The target is a bacterial molybdopterin synthase sulfur carrier subunit. Its binding site is a mostly helical surface edged by loops, and the binder is an antibody Fv with a heavy chain (HC) and a light chain (LC).

Target sequence: MGPAPTITIHVPGPLRTYCAGAAQLSISAHTVRAALEDLEWSQSALYRNVCDETGTLRRHLNVFVNADNVRDLDGIDTTLTPGDVLTILPAVSGG

Starting design: VH: QVQLVQSGAEVKKPGASVKVSCKASGYTFTSRLIHWVRQAPGQGLEWMGYIRPSSGTTKYNEKFRGKATMTSDTSASTAYMELSSLRSDDTAVYYCARNIGPGHYLGYWGQGTTVTVSS VL: DIVMTQSPSTLSASVGDRVTITCKASQDILNELAWYQQKPGKAPKLLISDATNLQSGVPSRFSGSGSGTEFTLTISSLQPDDFATYFCQQDYQGPPTFGQGTKLEIK

Computed backbone of the complex, before any changes:
């Protein structure tokens, strides 16, 4: 497996307080899961507010890889490529 | 009940290595991190690093990079920490601990393993 | 790394006293702080998470307060069982870091 691609995480405004006000974070990871696991290390306050105790996204949040909700892909096992953008957003009502 | 049971006390000479074990029970071993925390005699707590058993991924306090190696055996629900090139100032109690939820609040602790390094 | 500084280093008090231990962070950590109790020869015990959340089985005489850079652990009426060393720990960002400890001695 090659080196982990560098990707950008876009943090929604309400969560930025948990990463010192940052709107974007740069992380190297092969999958969405690995990116979230790196957040557990690097930004533990943010991680606690994004993921539950099982490492699953909290119900009220969605993660997009570029324009695609990971639910329409391989979930948190979705593979990342260099320059991908992960966007954390509140889930729309209904689900 | 969540339990972490560590291997027994070790007495080593400088230059040797030691491998401390931490057997977990009462929960799904791969669902949580295992942290290692050092406490030198009469001193405070010092975070050494953790392992994620589901992937084998580790994070180390830079002070212990190259000194400590953390591994796990998921089939045995056991985490390990090996200390290499032991010196007298590695004498300490070493704890394994598990987080209570997302993040790094350590709610479950092993009983500690005393490692004594003396010539 | 975020530095956690506790005060005092040692505190002498009598049974029944109200005791306050302070923990200061080198930067704003919101409420991302835990308190631990450690008795001699024993592993630490988590008392409080997120500055104020008392863990199950911890007596209600223990409470935590504070946010940002300054936090306190209070024991409202000291009992003999409370004689121990207390540590704070931040979990705002990695690596997790502990304060140097406060030894609570009975007078």
């Amino acid at each position: 497996m090659g080196p982990a691609p560098t990707i950008t995480i876009h943090v929604p405004g309400p969560l930025r307080t948990y990463c010192a006000g940052a709107a974007q974070l740069s992380i190297s990871a092969h999958t969405v899961r690995a990116a979230l696991e790196d957040l557990e290390w690097s930004q533990s306050a943010l991680y606690r507010n994004v993921c539950d105790e099982t490492g699953t996204l909290r119900r009220h949040l969605n993660v997009f890889v570029n324009a695609d909700n990971v639910r329409d892909l391989d979930g948190i096992d979705t593979t990342l490529t260099p320059g991908d953008v992960l966007t954390i957003l509140p889930a729309v009502s209904g689900g | 009940q969540v339990q972490l049971v560590q291997s027994g006390a070790e007495v080593k000479k400088p230059g040797a290595s030691v491998k401390v074990s931490c057997k977990a029970s009462g929960y799904t071993f791969t669902s949580r991190l295992i942290h290692w925390v050092r406490q030198a005699p009469g001193q405070g707590l010092e975070w050494m690093g953790y392992i994620r058993p589901s992937s084998g991924t580790t994070k180390y306090n830079e002070k212990f990079r190259g000194k400590a190696t953390m591994t796990s055996d998921t089939s045995a629900s056991t985490a390990y920490m090996e200390l290499s090139s032991l010196r007298s100032d590695d004498t300490a109690v070493y704890y394994c601990a598990r987080n209570i939820g997302p993040g790094h609040y350590l709610g479950y602790w092993g009983q500690g393993t005393t490692v004594t390094v003396s010539s | 790394d975020i530095v956690m500084t506790q005060s005092p280093s040692t505190l002498s008090a009598s049974v029944g006293d109200r005791v306050t231990i302070t923990c200061k962070a080198s930067q704003d950590i919101l409420n991302e702080l835990a308190w631990y109790q450690q008795k001699p020869g024993k592993a630490p015990k988590l008392l409080i998470s997120d500055a104020t959340n008392l863990q199950s089985g911890v007596p209600s005489r223990f409470s935590g307060s504070g946010s940002g850079t300054e936090f306190t652990l209070t024991i409202s009426s000291l009992q003999p069982d409370d004689f121990a060393t207390y540590f704070c720990q931040q979990d705002y960002q990695g690596p997790p870091t502990f304060g140097q400890g406060t030894k609570l001695e009975i007078k």

All structures and outcomes here are model predictions, so experiments might tell a different story. Numbering runs sequentially along each chain and follows no antibody scheme. Binder residues carry HC or LC, and unprefixed residues belong to the target.

The site offers an acidic patch (E37, D38, E40), the aromatic rings of W41 and Y18, the small S44 and A45, and the positive R48. At the start, HC R52 and HC K59 pair with the acidic patch, while HC W47 and HC Y50 lie against W41. LC Y92 rests on Y18 and A45, and LC E32 and LC D91 form salt bridges with R48. Each mutant is made from the best design so far, called the parent, and compared with it.

If D to N at LC position 91 and Y to R at LC position 92 are introduced, the predicted verdict for binding is severe impairment. In the parent, these CDR-L3 residues hydrogen-bond to S44, pair with R48 and cover Y18. The mutant has no reliably modelled pose. Removing an acid and adding a positive charge near R48 is plausibly unfavorable, but neither change is tested alone.

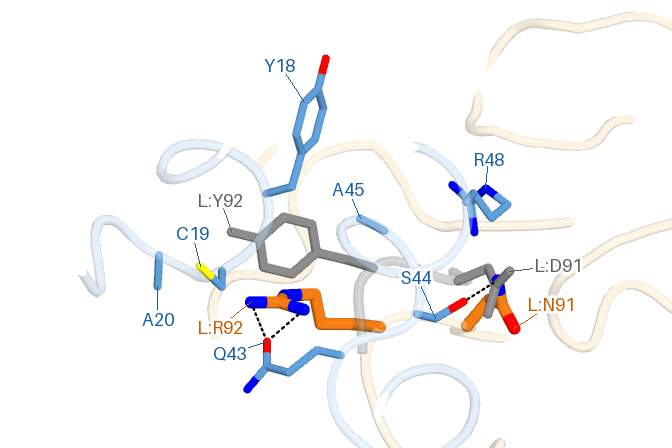
LC D91N and LC Y92R near Y18, S44, A45 and R48, with old side chains gray, new ones orange and target residues blue. These views use one predicted model apiece and draw its polar contacts as dashes; the text goes by what most predictions agree on, which may be fewer bonds.

The predicted affinity conferred by N to K at HC position 99 and H to W at HC position 104 trails far behind the parent's. Within CDR-H3, HC N99 only grazes E40, whereas HC H104 lies against it and hydrogen-bonds to its backbone. The mutant cannot be placed with confidence, so crowding by the larger side chains is only a possible explanation.

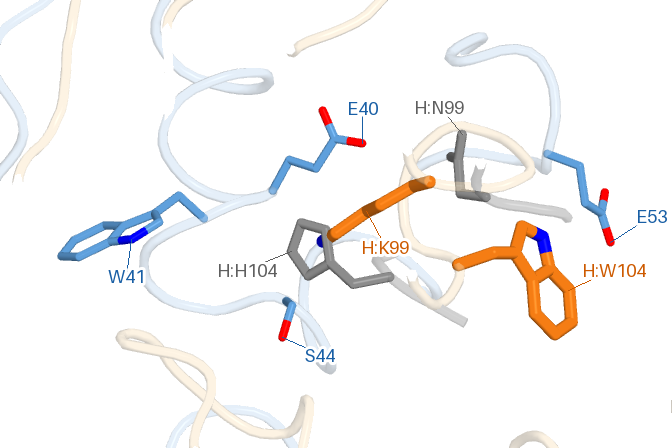
HC N99K and HC H104W near E40, W41, S44 and E53.

The binder is altered by H to N at HC position 104, and its predicted grip is thereby tightened. Asparagine gives up the ring's packing against E40 but keeps the hydrogen bond to its backbone. New backbone hydrogen bonds run from HC G103 to E40 and from LC D91 to R48, although HC P102 loses its hold on R48. A compact polar side chain may let the loop settle better. This mutant becomes the parent.

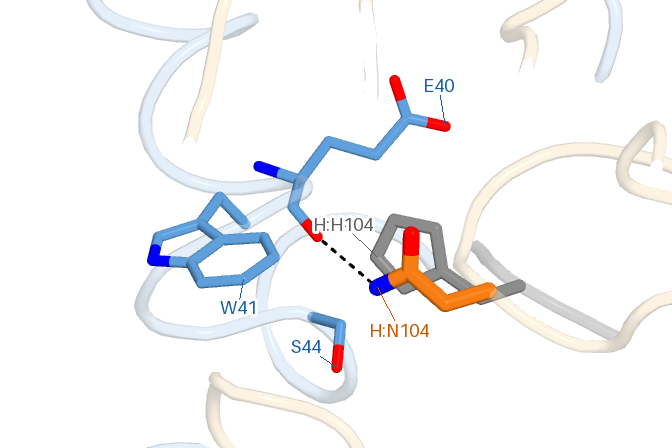
HC H104N beside E40, W41 and S44.

The mutant with E to L at LC position 32 and D to V at LC position 91 is one to drop, with far worse predicted binding. Both acids pair with R48 in the parent. Leucine, in CDR-L1, rests on S44 and A45, while valine retains only a backbone hydrogen bond to S44. LC D50 picks up a salt bridge with R48, apparently too little to compensate.

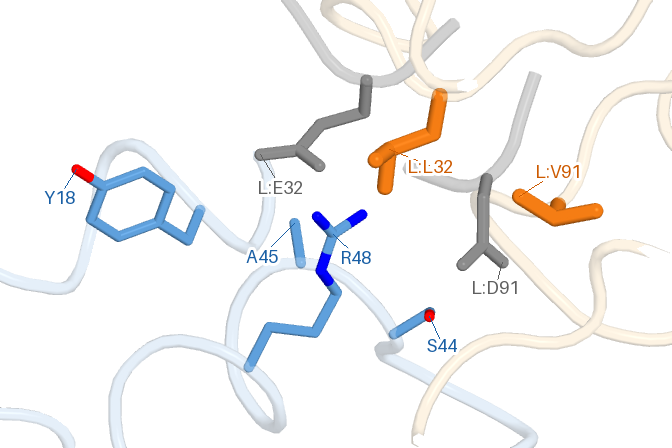
LC E32L and LC D91V near Y18, S44, A45 and R48.

It seems from the prediction that the mutant with D to S at LC position 91 and Y to L at LC position 92 binds much less strongly than the parent. Serine hardly reaches S44 or R48. Leucine makes backbone hydrogen bonds with S44 and A45, but loses tyrosine's packing on Y18 and A45 and its bonds to the T17 and A20 backbone. Backbone contacts alone appear insufficient for this loop.

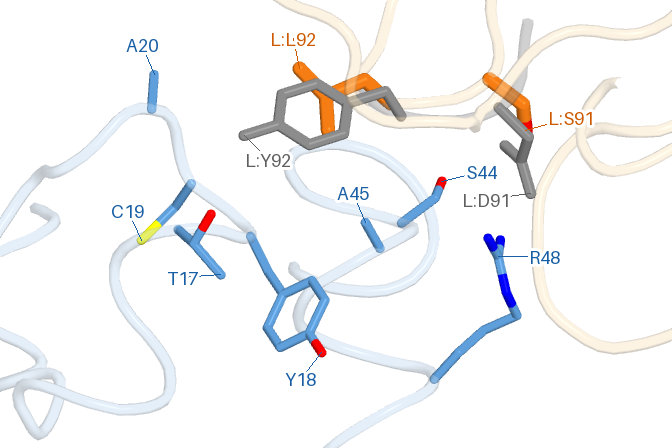
LC D91S and LC Y92L near T17, Y18, A20, S44, A45 and R48.

If P to R at HC position 102 and G to W at LC position 94 are introduced, the computed verdict is a large loss of binding. In the parent, the proline lies against Y47 and E53, and the glycine bonds backbone to backbone with W41. No dependable pose emerges for the mutant. Tryptophan may obstruct that close approach, or arginine may reshape CDR-H3.

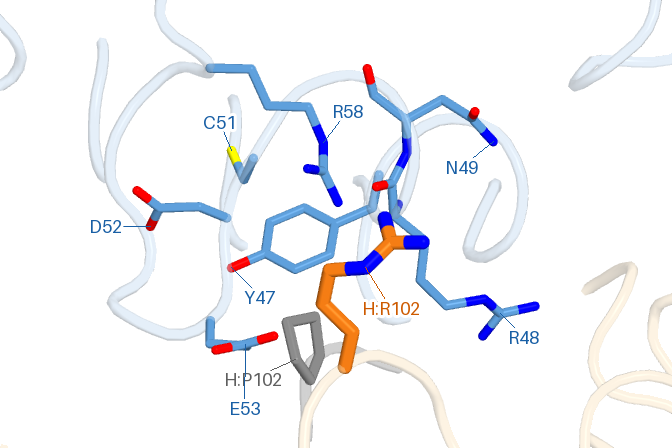
HC P102R near Y47, R48 and E53, with the mutant laid onto the parent's pose.

The predicted affinity conferred by E to M at LC position 32 and P to T at LC position 96 exceeds the parent's. Methionine keeps the contact with A45 and adds Y18, while LC D50 replaces the lost salt bridge to R48. Threonine gives up proline's packing on W41 and makes no lasting contact. Nonpolar packing by methionine is a plausible source of the gain, though this pair alone cannot establish that. Both changes are carried forward.

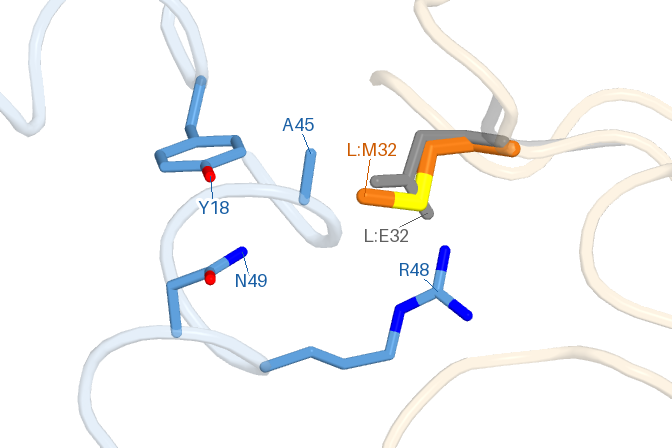
LC E32M near Y18, A45, R48 and N49.

The binder is altered by L to I at HC position 33 and Y to F at LC position 92, and its modelled grip stays about as it was. Isoleucine, like leucine, only brushes E40 from CDR-H1. Phenylalanine lacks the hydroxyl that bonds to the T17 and A20 backbone, but it still covers Y18 and A45 and now packs against A20. This suggests that the ring matters more than the hydroxyl. The parent is retained.

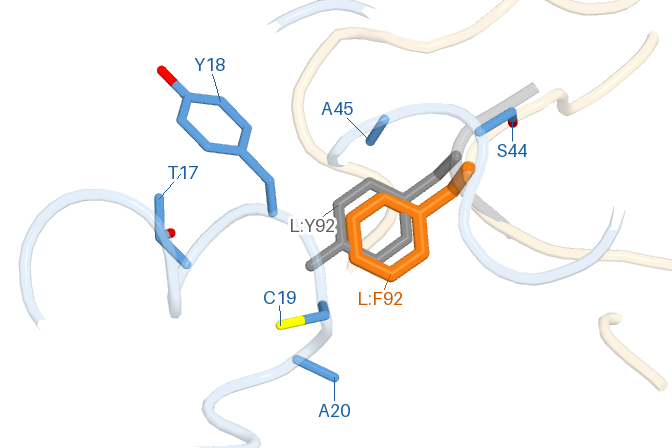
LC Y92F near T17, Y18, A20, S44 and A45.

The mutant with R to Y at HC position 52 and G to L at LC position 94 is discarded, as it is predicted to bind far worse. In CDR-H2, tyrosine trades arginine's salt bridges with E37 and E40 for contact with W41, and HC K59 loses its bridge to D38. Leucine touches S42 but lacks glycine's backbone bonds with W41 and S42. Either the lost charge pairing or the lost backbone fit could be responsible.

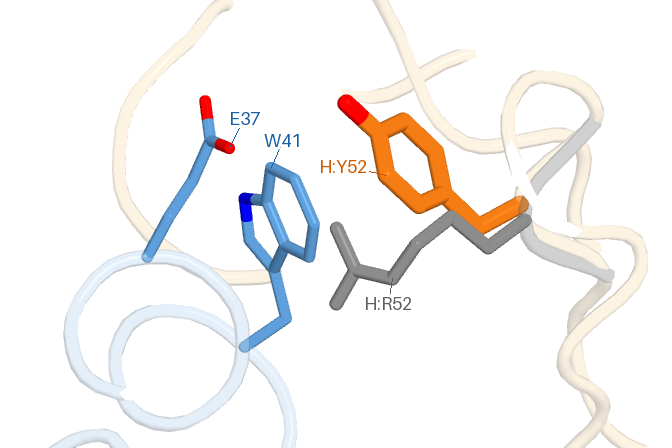
HC R52Y near E37 and W41, with the parent laid onto the mutant's pose.

It seems that the mutant with G to E at HC position 103 and Y to S at LC position 92 has much weaker predicted binding than the parent. Its pose is too uncertain to read contacts from. The parent's glycine bonds to E40 through its backbone, so glutamate there might be repelled, and serine removes the ring that covers Y18 and A45.

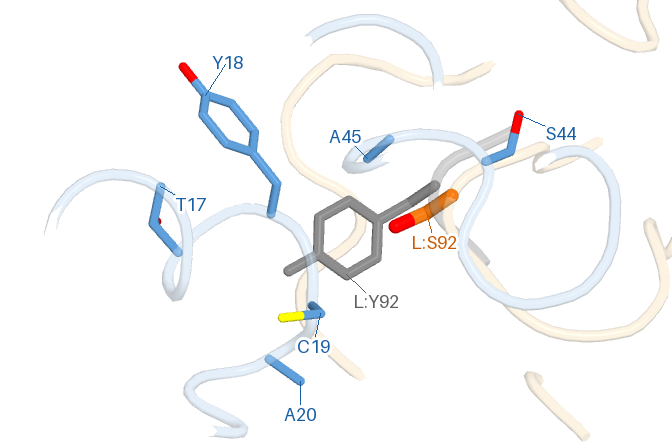
LC Y92S near T17, Y18, A20, S44 and A45.

If T to P at LC position 96 is introduced, the predicted verdict is essentially no change. Threonine has no lasting contact, and the restored proline only skims W41. This reversion isolates the position and points to LC M32 as the source of the earlier gain. The parent keeps LC T96.

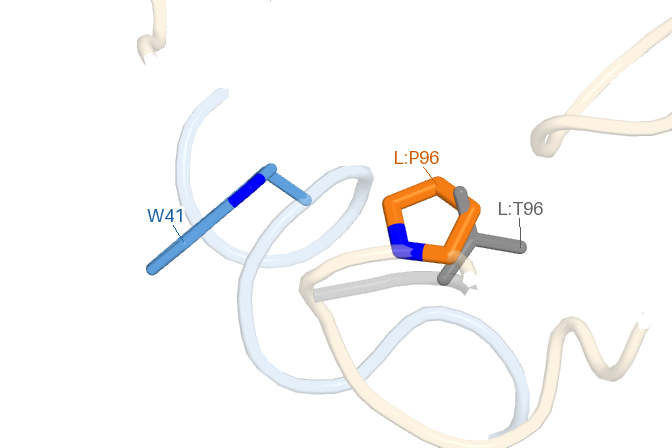
LC T96P beside W41.

The computed affinity conferred by D to L at LC position 91 and G to T at LC position 94 falls far below the parent's. The parent's aspartate engages S44 and R48, and its glycine bonds to the backbone of W41 and S42. No trustworthy pose is found for the mutant. Leucine cannot supply the acid's polar interactions, and branched threonine may strain the loop.

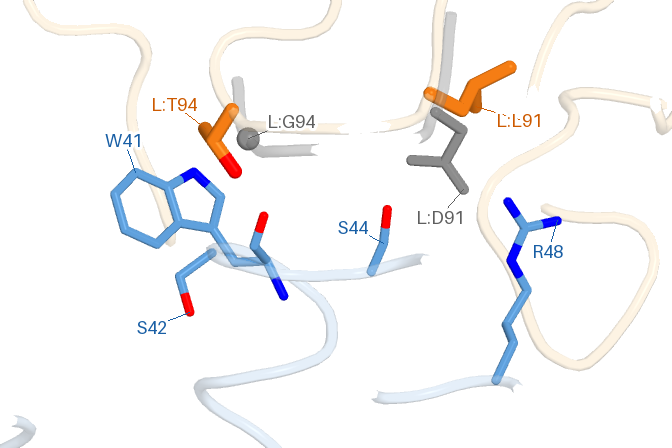
LC D91L and LC G94T near W41, S42, S44 and R48, with the mutant laid onto the parent's pose.

The binder is altered by S to G at HC position 55 and D to I at LC position 91, and its predicted grip is greatly loosened. Again the pose is unresolved. HC S55 makes only glancing contact with E37, so suspicion falls on losing the acid beside S44 and R48, although glycine could also make CDR-H2 more flexible.

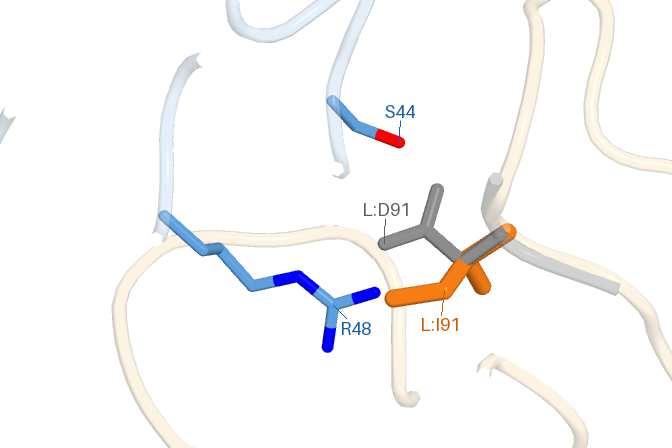
LC D91I near S44 and R48, with the mutant laid onto the parent's pose.

The mutant with M to F at LC position 32 and D to E at LC position 91 brings no clear gain or loss in predicted binding. Phenylalanine covers Y18 and A45, as methionine does, and also reaches R48. Glutamate loses the side-chain hydrogen bond to S44 but preserves the salt bridge with R48. Set beside the uncharged replacements, this suggests that negative charge is what counts at LC position 91. The parent stays.

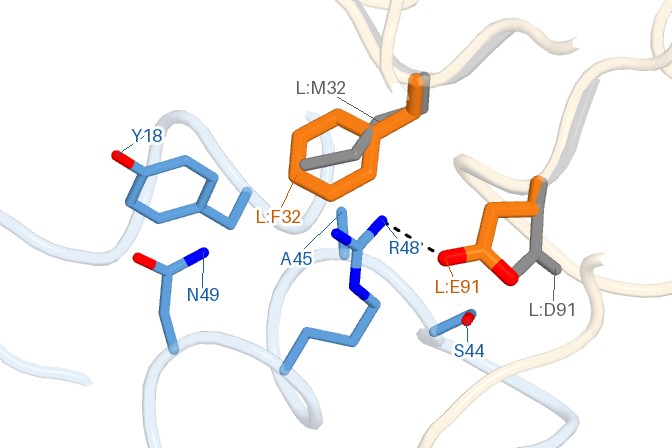
LC M32F and LC D91E near Y18, S44, A45 and R48.

It seems from the prediction that the mutant with L to M at HC position 33 and Y to F at LC position 92 binds more strongly than the parent. Methionine lies against E40, which leucine scarcely reaches. Phenylalanine gives up the hydroxyl's hydrogen bonds and nestles against Y18, C19, A20 and A45. HC P102 and LC M32 gain packing on R48, while HC R52 loses its salt bridge to E37. The same phenylalanine brings no gain alongside HC I33, so methionine's longer reach probably makes the difference, at least in this pairing. Both changes enter the parent.

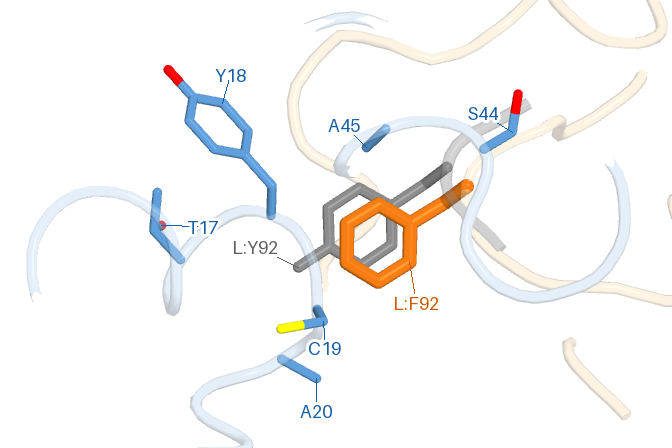
LC Y92F near Y18, C19, A20, S44 and A45.

If L to Y at LC position 30 and F to M at LC position 92 are introduced, binding is expected to suffer greatly. Tyrosine contacts Y18, as leucine does. Methionine keeps Y18 and A45 but loses C19 and A20, and neighboring LC Q93 lets go of Q43. A flat ring may fill this surface better than a flexible chain, though a cost from the new tyrosine cannot be excluded.

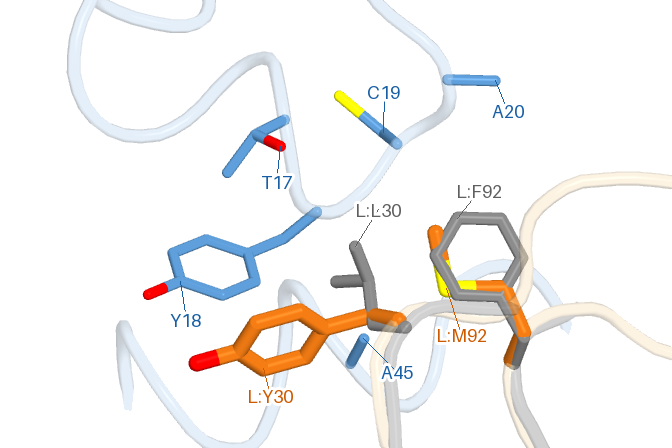
LC L30Y and LC F92M near Y18, C19, A20 and A45.

The predicted affinity conferred by M to A at HC position 33 and N to S at HC position 104 trails the parent's. Methionine's packing on E40 and asparagine's hydrogen bond to its backbone both disappear, and neither replacement keeps a stable contact. Both appear too short, but their separate costs are unknown.

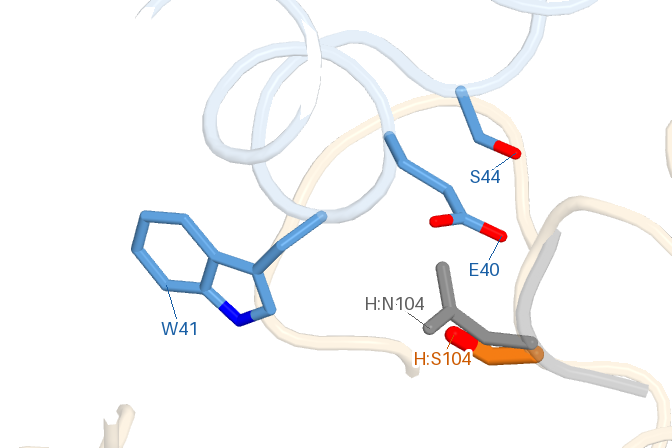
HC N104S near E40, W41 and S44.

The binder is altered by R to N at HC position 52, and its computed grip is thereby loosened. Arginine lies along E37, hydrogen-bonds to its backbone and pairs with E40, whereas asparagine only grazes E37. Because this change comes alone, it supports a preference for a long, positive side chain here. The parent is kept.

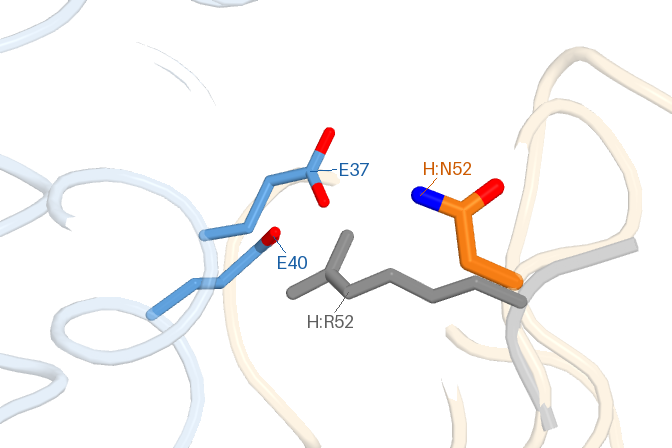
HC R52N near E37 and E40.

The best design overall carries L to M at HC position 33, H to N at HC position 104, E to M at LC position 32, Y to F at LC position 92 and P to T at LC position 96. It is predicted to bind far better than the start, and its interface is modelled with confidence.

Final design: VH: QVQLVQSGAEVKKPGASVKVSCKASGYTFTSRMIHWVRQAPGQGLEWMGYIRPSSGTTKYNEKFRGKATMTSDTSASTAYMELSSLRSDDTAVYYCARNIGPGNYLGYWGQGTTVTVSS VL: DIVMTQSPSTLSASVGDRVTITCKASQDILNMLAWYQQKPGKAPKLLISDATNLQSGVPSRFSGSGSGTEFTLTISSLQPDDFATYFCQQDFQGPTTFGQGTKLEIK

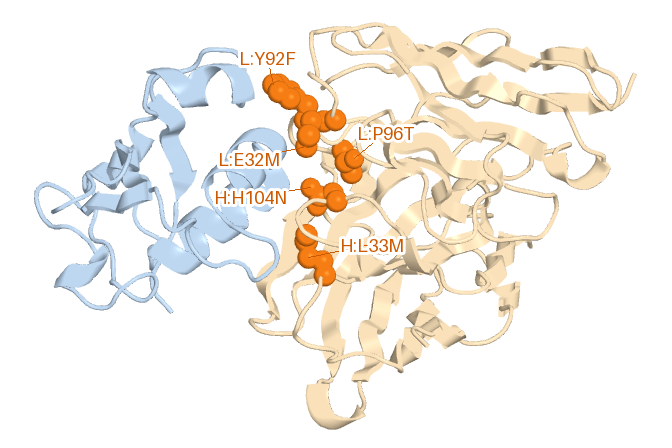
The whole final complex, with the target pale blue, the binder pale orange and side chains that differ from the start as orange spheres.

Facing the acidic patch, the predictions favor long, positive side chains, with HC R52 pairing with E40 and the unvaried HC K59 with D38. Around E40 they also favor methionine at HC position 33 and a compact hydrogen-bonding asparagine at HC position 104. W41 rests against HC W47 and HC Y50, which are likewise unvaried, and bonds to the backbone of LC G94. Over Y18 and A45, the preference is for an aromatic ring at LC position 92 and a sizeable nonpolar side chain, such as methionine, at LC position 32. Near S44 and R48 it is for an acid at LC position 91, even though in the final model LC D91 bonds to S44 and LC D50 supplies the salt bridge.

The predictions argue against removing the positive charge at HC position 52. With less certainty, because the changes come in pairs, they also argue against neutralizing LC position 91, losing the ring at LC position 92, shortening the side chains that reach E40, or replacing HC P102, HC G103 or LC G94 with bulkier residues.